# An antibody Fv against a toxin-antitoxin repressor

The target is the cytotoxic translational repressor of a toxin-antitoxin stability system from Hyphomicrobiales.

Target sequence: MKQVIYLAAAIKSLRKHQSDAARIVAKITIYAETPEAMANNIKKLVGSDEMRLRVGDYRIIFTETENEIIVSRIGPRGSIYE

Starting Fv, with heavy (HC) and light (LC) chains each numbered sequentially: VH: EVQLVESGGGLIQPGGSLRLSCAASGFRFEFYDMSWVRQAPGKGLEWVSVIYIDGDTNYADSVKGRFTISRDNSKNTLYLQMSSLRAEDTAVYYCARLDFGFFRYWGQGTMVTVSS VL: DIQMTQSPFTLSASVGDRVTITCRASQSIGKSLNWYQQKPGKAPKLLIYAASYLASGVPSRFSGSESGTDFTLTISSLQPEDFATYYCQQSYSNRYTFGQGTKVEIK

A model of the two together, with the target as the first chain:
Amino acid sequence: MKQVIYLAAAIKSLRKHQSDAARIVAKITIYAETPEAMANNIKKLVGSDEMRLRVGDYRIIFTETENEIIVSRIGPRGSIYE
Amino acid sequence: EVQLVESGGGLIQPGGSLRLSCAASGFRFEFYDMSWVRQAPGKGLEWVSVIYIDGDTNYADSVKGRFTISRDNSKNTLYLQMSSLRAEDTAVYYCARLDFGFFRYWGQGTMVTVSS
Amino acid sequence: DIQMTQSPFTLSASVGDRVTITCRASQSIGKSLNWYQQKPGKAPKLLIYAASYLASGVPSRFSGSESGTDFTLTISSLQPEDFATYYCQQSYSNRYTFGQGTKVEIK
């Protein structure tokens, strides 16, 4: 199982969206434990090493190493790409 | 493998001081909030203190002003400085890593006994 | 602080029984509720996070649910290895409080 790291921007977003934070964190945790369970919610972003995980109206932007999932941004769909 | 190993427990008189350490390995320590949780013999779990990745801290009311949590990211070590110890501080002290809200990994604990 | 009240404090059950443990939060906490199992002489072990998601390696006979501020841990068919004390813990605030624990004894 890969270890999940939340970068500062991701932590700030989780604090801003407190009522949804537990569910968002849970889906990221499922991806770390059983990535195939989230296969339909994953996309590789064009032109980068970044991946996107979809959780309801939220998008999670992360990179993945051999041992880690590094979450750089979390936000609603309309604002995540700005 | 994630490992958390507590040390520094022992027998101490009331009013005394003791420093607990928790050696962490198998993960990048600086990216996780860390916490102490204690359990008195035959009793339930009690959260004691947390230190966040930004260095901010929080304490249970029962220990505030007497205990100080700290970390040294260069040594992958969590500390609990305990002072003005009381009989009710007698417990197994667990080091635990927070995965944004839940205690994913726990050490085996170190026993602190406060008795005359 | 957010208080977590567990019930029952102790229960006795037979192998194969359905066991239900309840945890009530003193205020709304959404899904920010986790469950732990602790066996005698051992550190606690995470069972369930975010009210209903099983941690890796936890048997499917365990489940969690919530209704308002009431959270439930269910063991659908009790096994001998499930003899333990179970704790809930809230993560809604930055001050993490545990319930008092529920000791499950096997008859």

All structures and binding outcomes here are computational predictions, and none has been measured.

## CDR-L2 and the target's helical face

Round 1 tries LC S32D with LC Y53R, and predicted binding gets much worse than for the starting design. LC S32 in CDR-L1 only grazes target A22, while LC Y53 in CDR-L2 lies against target A26, K27 and I30. The variant has no reliable pose to inspect. Plausibly, two new charges suit this largely nonpolar helical surface poorly, especially an arginine beside target K27.

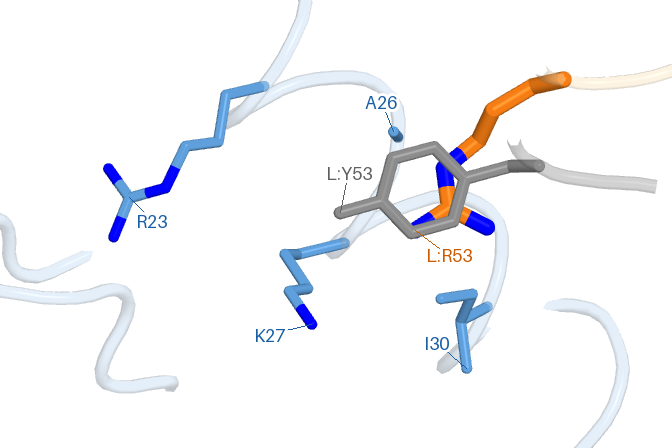
LC Y53R near target A26, K27 and I30, with the old side chain gray, the new one orange and target residues blue. Throughout, dashed lines are the polar contacts of just the one model drawn; a bond that most other predictions lack is treated as absent in the text.

In round 2, HC Y105M, LC Y49Q and LC A50L together appear highly detrimental to predicted binding. Originally, HC Y105 in CDR-H3 hydrogen-bonds to target Q3, framework residue LC Y49 covers target A26 and T29, and LC A50 sits against target A22. Methionine lacks the hydroxyl, glutamine gives up the ring, and leucine needs more room. With the complex now too uncertain to read, any of them could be responsible.

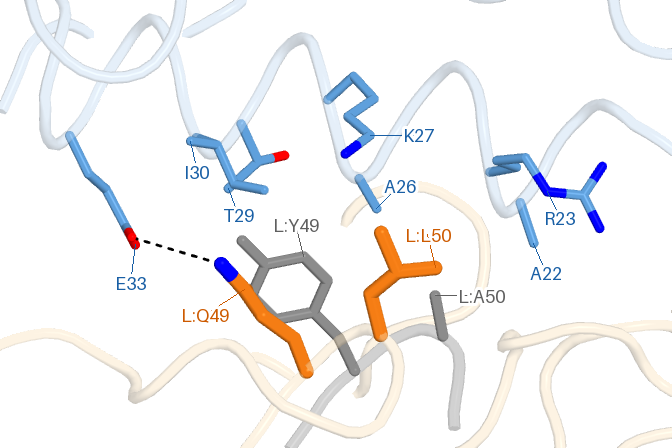
LC Y49Q and LC A50L beside target A22, A26, T29 and E33.

Round 3 enters HC R28Q, HC D99A and LC Y53H, and the predicted effect is strongly unfavorable. HC R28 in CDR-H1 forms a salt bridge with target E68, which neutral glutamine cannot keep. HC D99 hardly reaches target V25, and histidine offers the helix a smaller, more polar ring than LC Y53 does. No dependable pose emerges, so the starting design remains the running best.

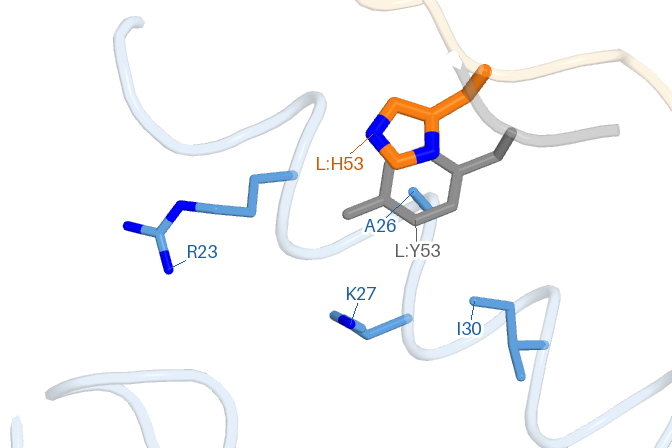
LC Y53H with target A26, K27 and I30.

## The light chain at target Q18 and E33

For round 4, the model suggests that LC A55R with LC Y92W leaves affinity higher than before. In CDR-L3, LC W92 keeps the tyrosine's backbone hydrogen bond and packing with target Q18, and its larger ring also reaches target S19. LC R55, like the alanine, only brushes target E33. Elsewhere, HC F102 gains packing against target T29, and the LC S56 backbone gains a hydrogen bond to target E33. The broader ring is an attractive explanation, though neither substitution is tested alone. Both carry forward into the new running best.

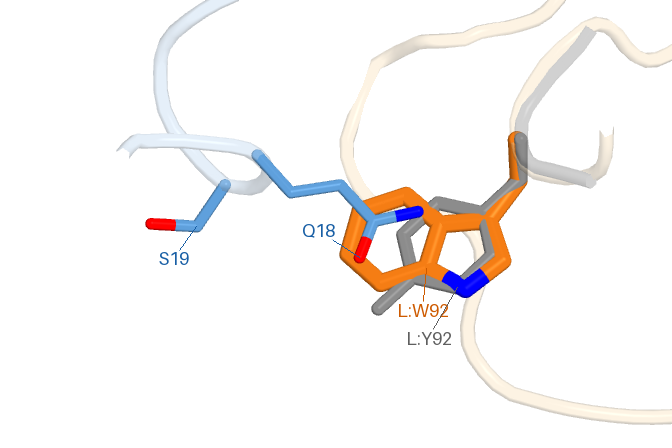
LC Y92W next to target Q18 and S19.

Round 5 is HC G26D plus LC R55K: essentially no change in predicted binding. HC position 26 in CDR-H1 makes no lasting target contact as either residue, and lysine at LC 55 skims target E33 just as arginine does. Both positions seem peripheral, and the running best stays.

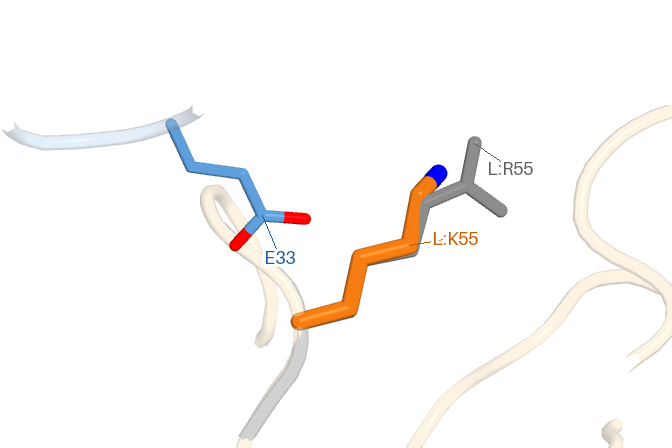
LC R55K near target E33.

## Salt bridges and the neighboring loops

Following HC R28L and LC Y53F in round 6, the modelled complex is far less stable, and its pose is unresolved. Leucine cannot pair with target E68. Phenylalanine keeps a ring for target A26, K27 and I30 and drops only the hydroxyl, so the lost charge is the more obvious suspect, although the pair cannot be separated.

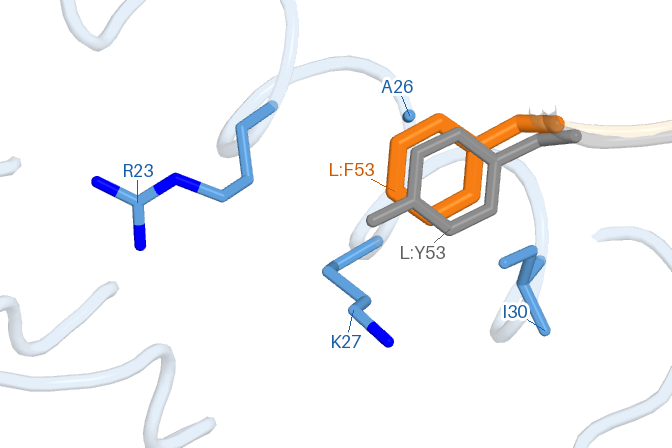
LC Y53F laid onto the earlier design's pose, with target A26, K27 and I30.

When it comes to round 7, HC R28W with LC W92S, predicted binding gets much worse. Tryptophan brings bulk but no charge to target E68, while serine removes the ring that covers target Q18 and S19. The model cannot place this variant with confidence, perhaps because two separate anchors are weakened at once.

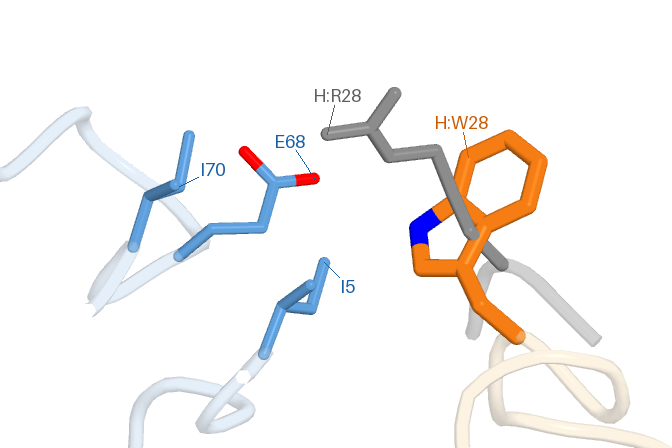
HC R28W near target I5, E68 and I70.

In round 8, LC S32G, LC L54Y and LC R55K appear very damaging to predicted binding. The old residues make only glancing contacts, LC S32 with target A22 and the other two with target E33, and there is no trustworthy new pose. Those contacts don't explain the drop. Since LC R55K is tolerated in round 5, a change in loop shape from the glycine or tyrosine is a reasonable guess.

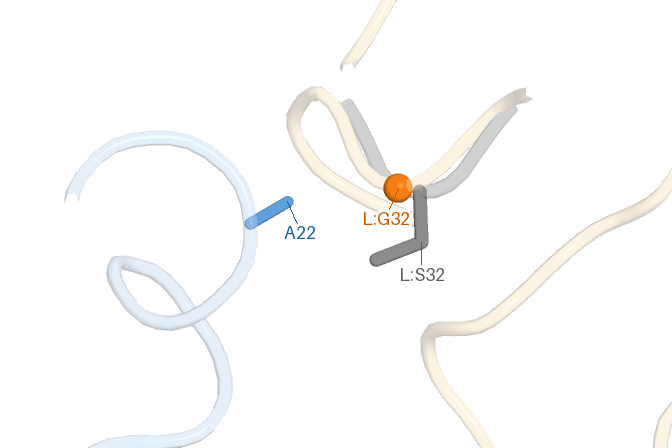
LC S32G beside target A22.

Round 9 enters HC R104H and LC W92Y, with a strongly unfavorable predicted effect. HC R104 in CDR-H3 contacts target M1 and E33 and forms a salt bridge with the latter. Histidine, shorter and mostly neutral, keeps only the contact with target M1. Returning to LC Y92 preserves the interactions with target Q18 but gives up target S19. The salt bridge probably matters a good deal, though the lost packing may contribute.

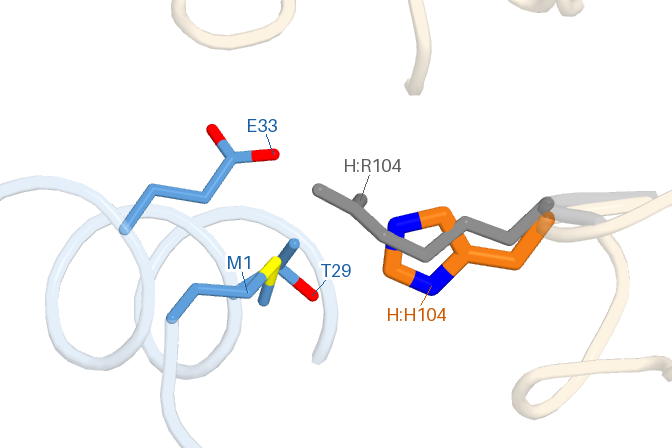
HC R104H with target M1, T29 and E33.

For round 10, the model suggests that HC R28I, LC S32N and LC S56D leave affinity far lower than before. Isoleucine removes the charge facing target E68, and asparagine adds bulk near target A22. LC S56 in CDR-L2 rests against target E33, so aspartate there would put two acids together. No convincing pose is available to tell these liabilities apart, and the round 4 design remains the running best.

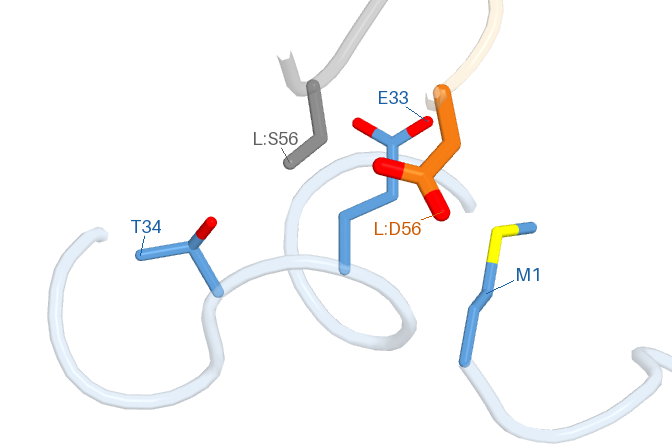
LC S56D near target M1, E33 and T34.

## The target's N-terminal strand and adjoining helices

Round 11 is HC Y32F, HC I53K and HC D99L: a worse binder by prediction. In CDR-H1, HC F32 still packs against target V4 and I5 but loses the tyrosine's hydrogen bond to the target V4 backbone. In CDR-H2, HC K53 trades nonpolar contact with target I11 for a hydrogen bond to the target Y6 backbone. HC L99 leans on target Y6, where the aspartate only grazed target V25. Meanwhile, HC F102 loses target T29 and HC Y105 loses its bond to target Q3. The new contacts apparently don't make up for the losses.

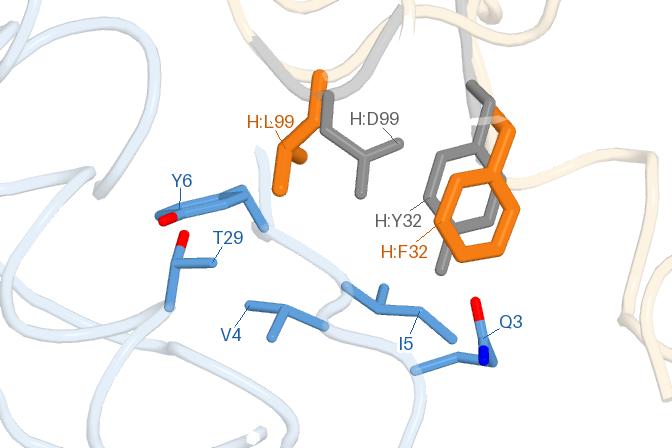
HC Y32F and HC D99L with target Q3, V4, I5 and Y6.

Following LC S32N and LC A50W in round 12, the complex is predicted to be much less stable and has no clear pose. Both original side chains are small and face target A22, with LC A50 packed directly against it. Crowding is plausible, as with the leucine in round 2, but it cannot explain the glycine tried at LC 32 in round 8.

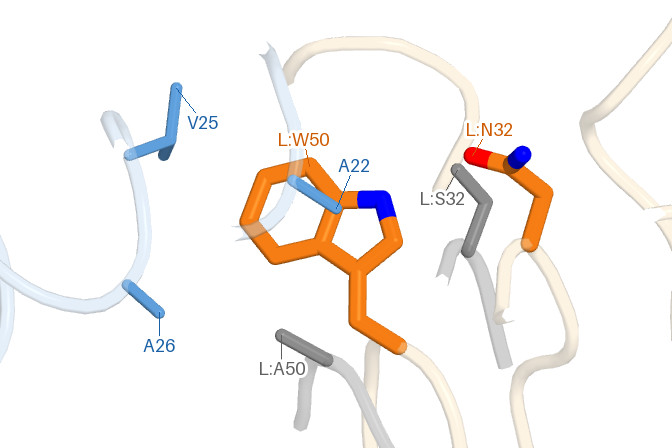
LC A50W and LC S32N facing target A22, V25 and A26.

As for round 13, HC D56S with LC G30S, predicted binding gets better. HC position 56 in CDR-H2 has no persistent target contact before or after. LC G30 in CDR-L1 has none either, but serine there hydrogen-bonds to the backbone of target S19. That bond is the likeliest source of the gain, though removing the aspartate could help indirectly. Both substitutions join the running best.

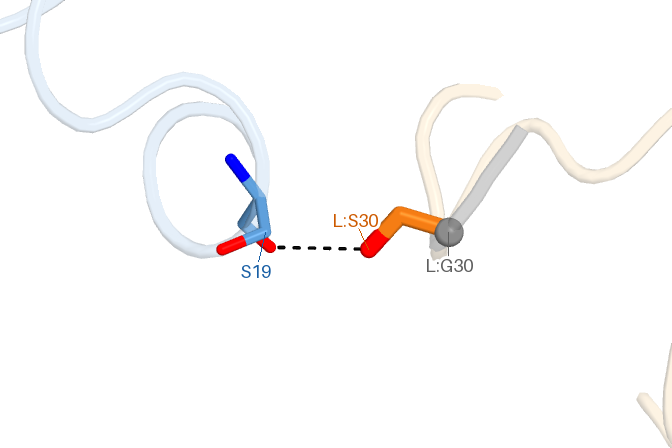
LC G30S beside target S19.

In round 14, HC Y52E, HC I53T and HC G101L appear beneficial to predicted binding. HC Y52 in CDR-H2 makes no consistent contact, whereas glutamate forms a salt bridge with target R15. HC position 53 by now only skims target I11, and threonine does the same. In CDR-H3, HC L101 packs against target A22 and V25, where glycine offered nothing, and HC F100 additionally reaches target Y6. Charge pairing and added nonpolar packing could both contribute, and all three substitutions carry forward.

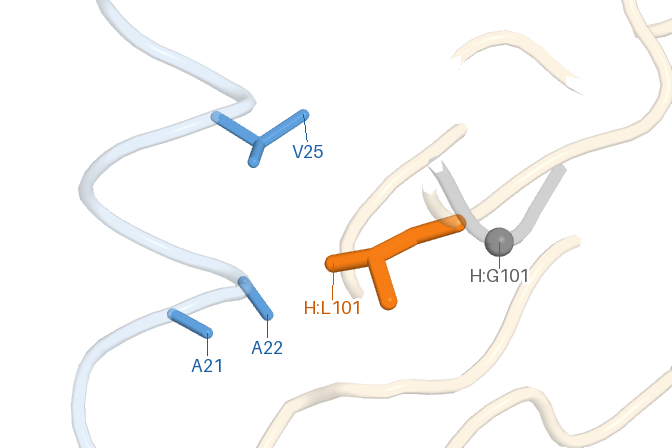
HC G101L with target A21, A22 and V25.

Round 15 enters HC Y32F and LC S56T, and the predicted effect is roughly neutral. Phenylalanine again keeps the packing on target V4 and I5 without the hydrogen bond. LC T56 still packs against target E33 and hydrogen-bonds to it, now through its side chain. Contacts from HC F102 to target T29 and from LC Y53 to target K27 drop out. The HC Y32 hydroxyl thus seems dispensable here, which casts doubt on it as the main cause in round 11. Neither substitution is kept.

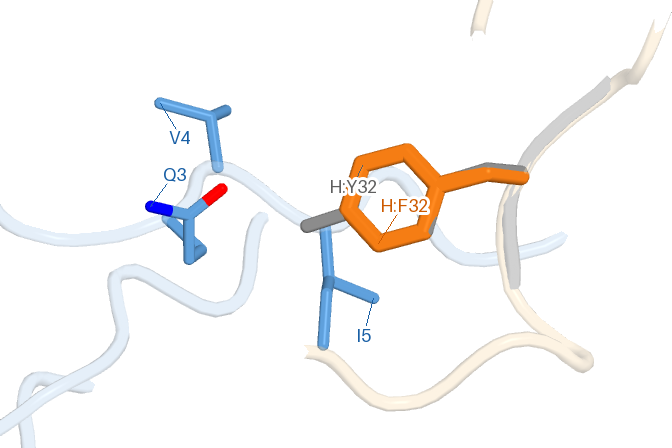
HC Y32F against target Q3, V4 and I5.

## What the target wants from a binder

The overall best is the round 14 design, predicted to bind far better than the start and with a confidently modelled interface. It carries HC Y52E, I53T, D56S and G101L, plus LC G30S, A55R and Y92W.

Its sequence: VH: EVQLVESGGGLIQPGGSLRLSCAASGFRFEFYDMSWVRQAPGKGLEWVSVIETDGSTNYADSVKGRFTISRDNSKNTLYLQMSSLRAEDTAVYYCARLDFLFFRYWGQGTMVTVSS VL: DIQMTQSPFTLSASVGDRVTITCRASQSISKSLNWYQQKPGKAPKLLIYAASYLRSGVPSRFSGSESGTDFTLTISSLQPEDFATYYCQQSWSNRYTFGQGTKVEIK

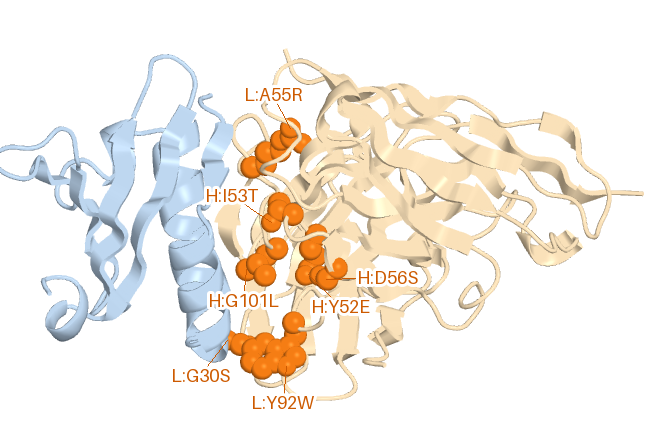
The whole final complex, with the target pale blue, the binder pale orange and side chains that differ from the start as orange spheres.

The predictions favor a nonpolar center on the target's helices. HC F100 covers target Y6, I11, L14 and V25, HC L101 covers target A22 and V25, and HC F102 meets target T29. Aromatic LC Y49 and LC Y53 span target A26 to I30, with small LC A50 against target A22. Along the strand, rings at HC 31 and 32 cover target V4, I5 and L7, while HC R97 hydrogen-bonds to target Q3.

Around that center, they favor complementary charges: HC R28 for target E68, HC R104 for target E33, and HC E52 for target R15. Target Q18 and S19 suit a broad ring at LC 92 and a small hydrogen-bond donor at LC 30, and serine or threonine fits at LC 56.

The changes to avoid are removing either salt-bridging arginine, replacing LC Y49, LC Y53 or LC S32, enlarging LC A50, and putting an acid beside target E33. Each occurs only in combination with other substitutions, so these are cautions drawn from patterns in the predictions, with no single substitution's effect isolated.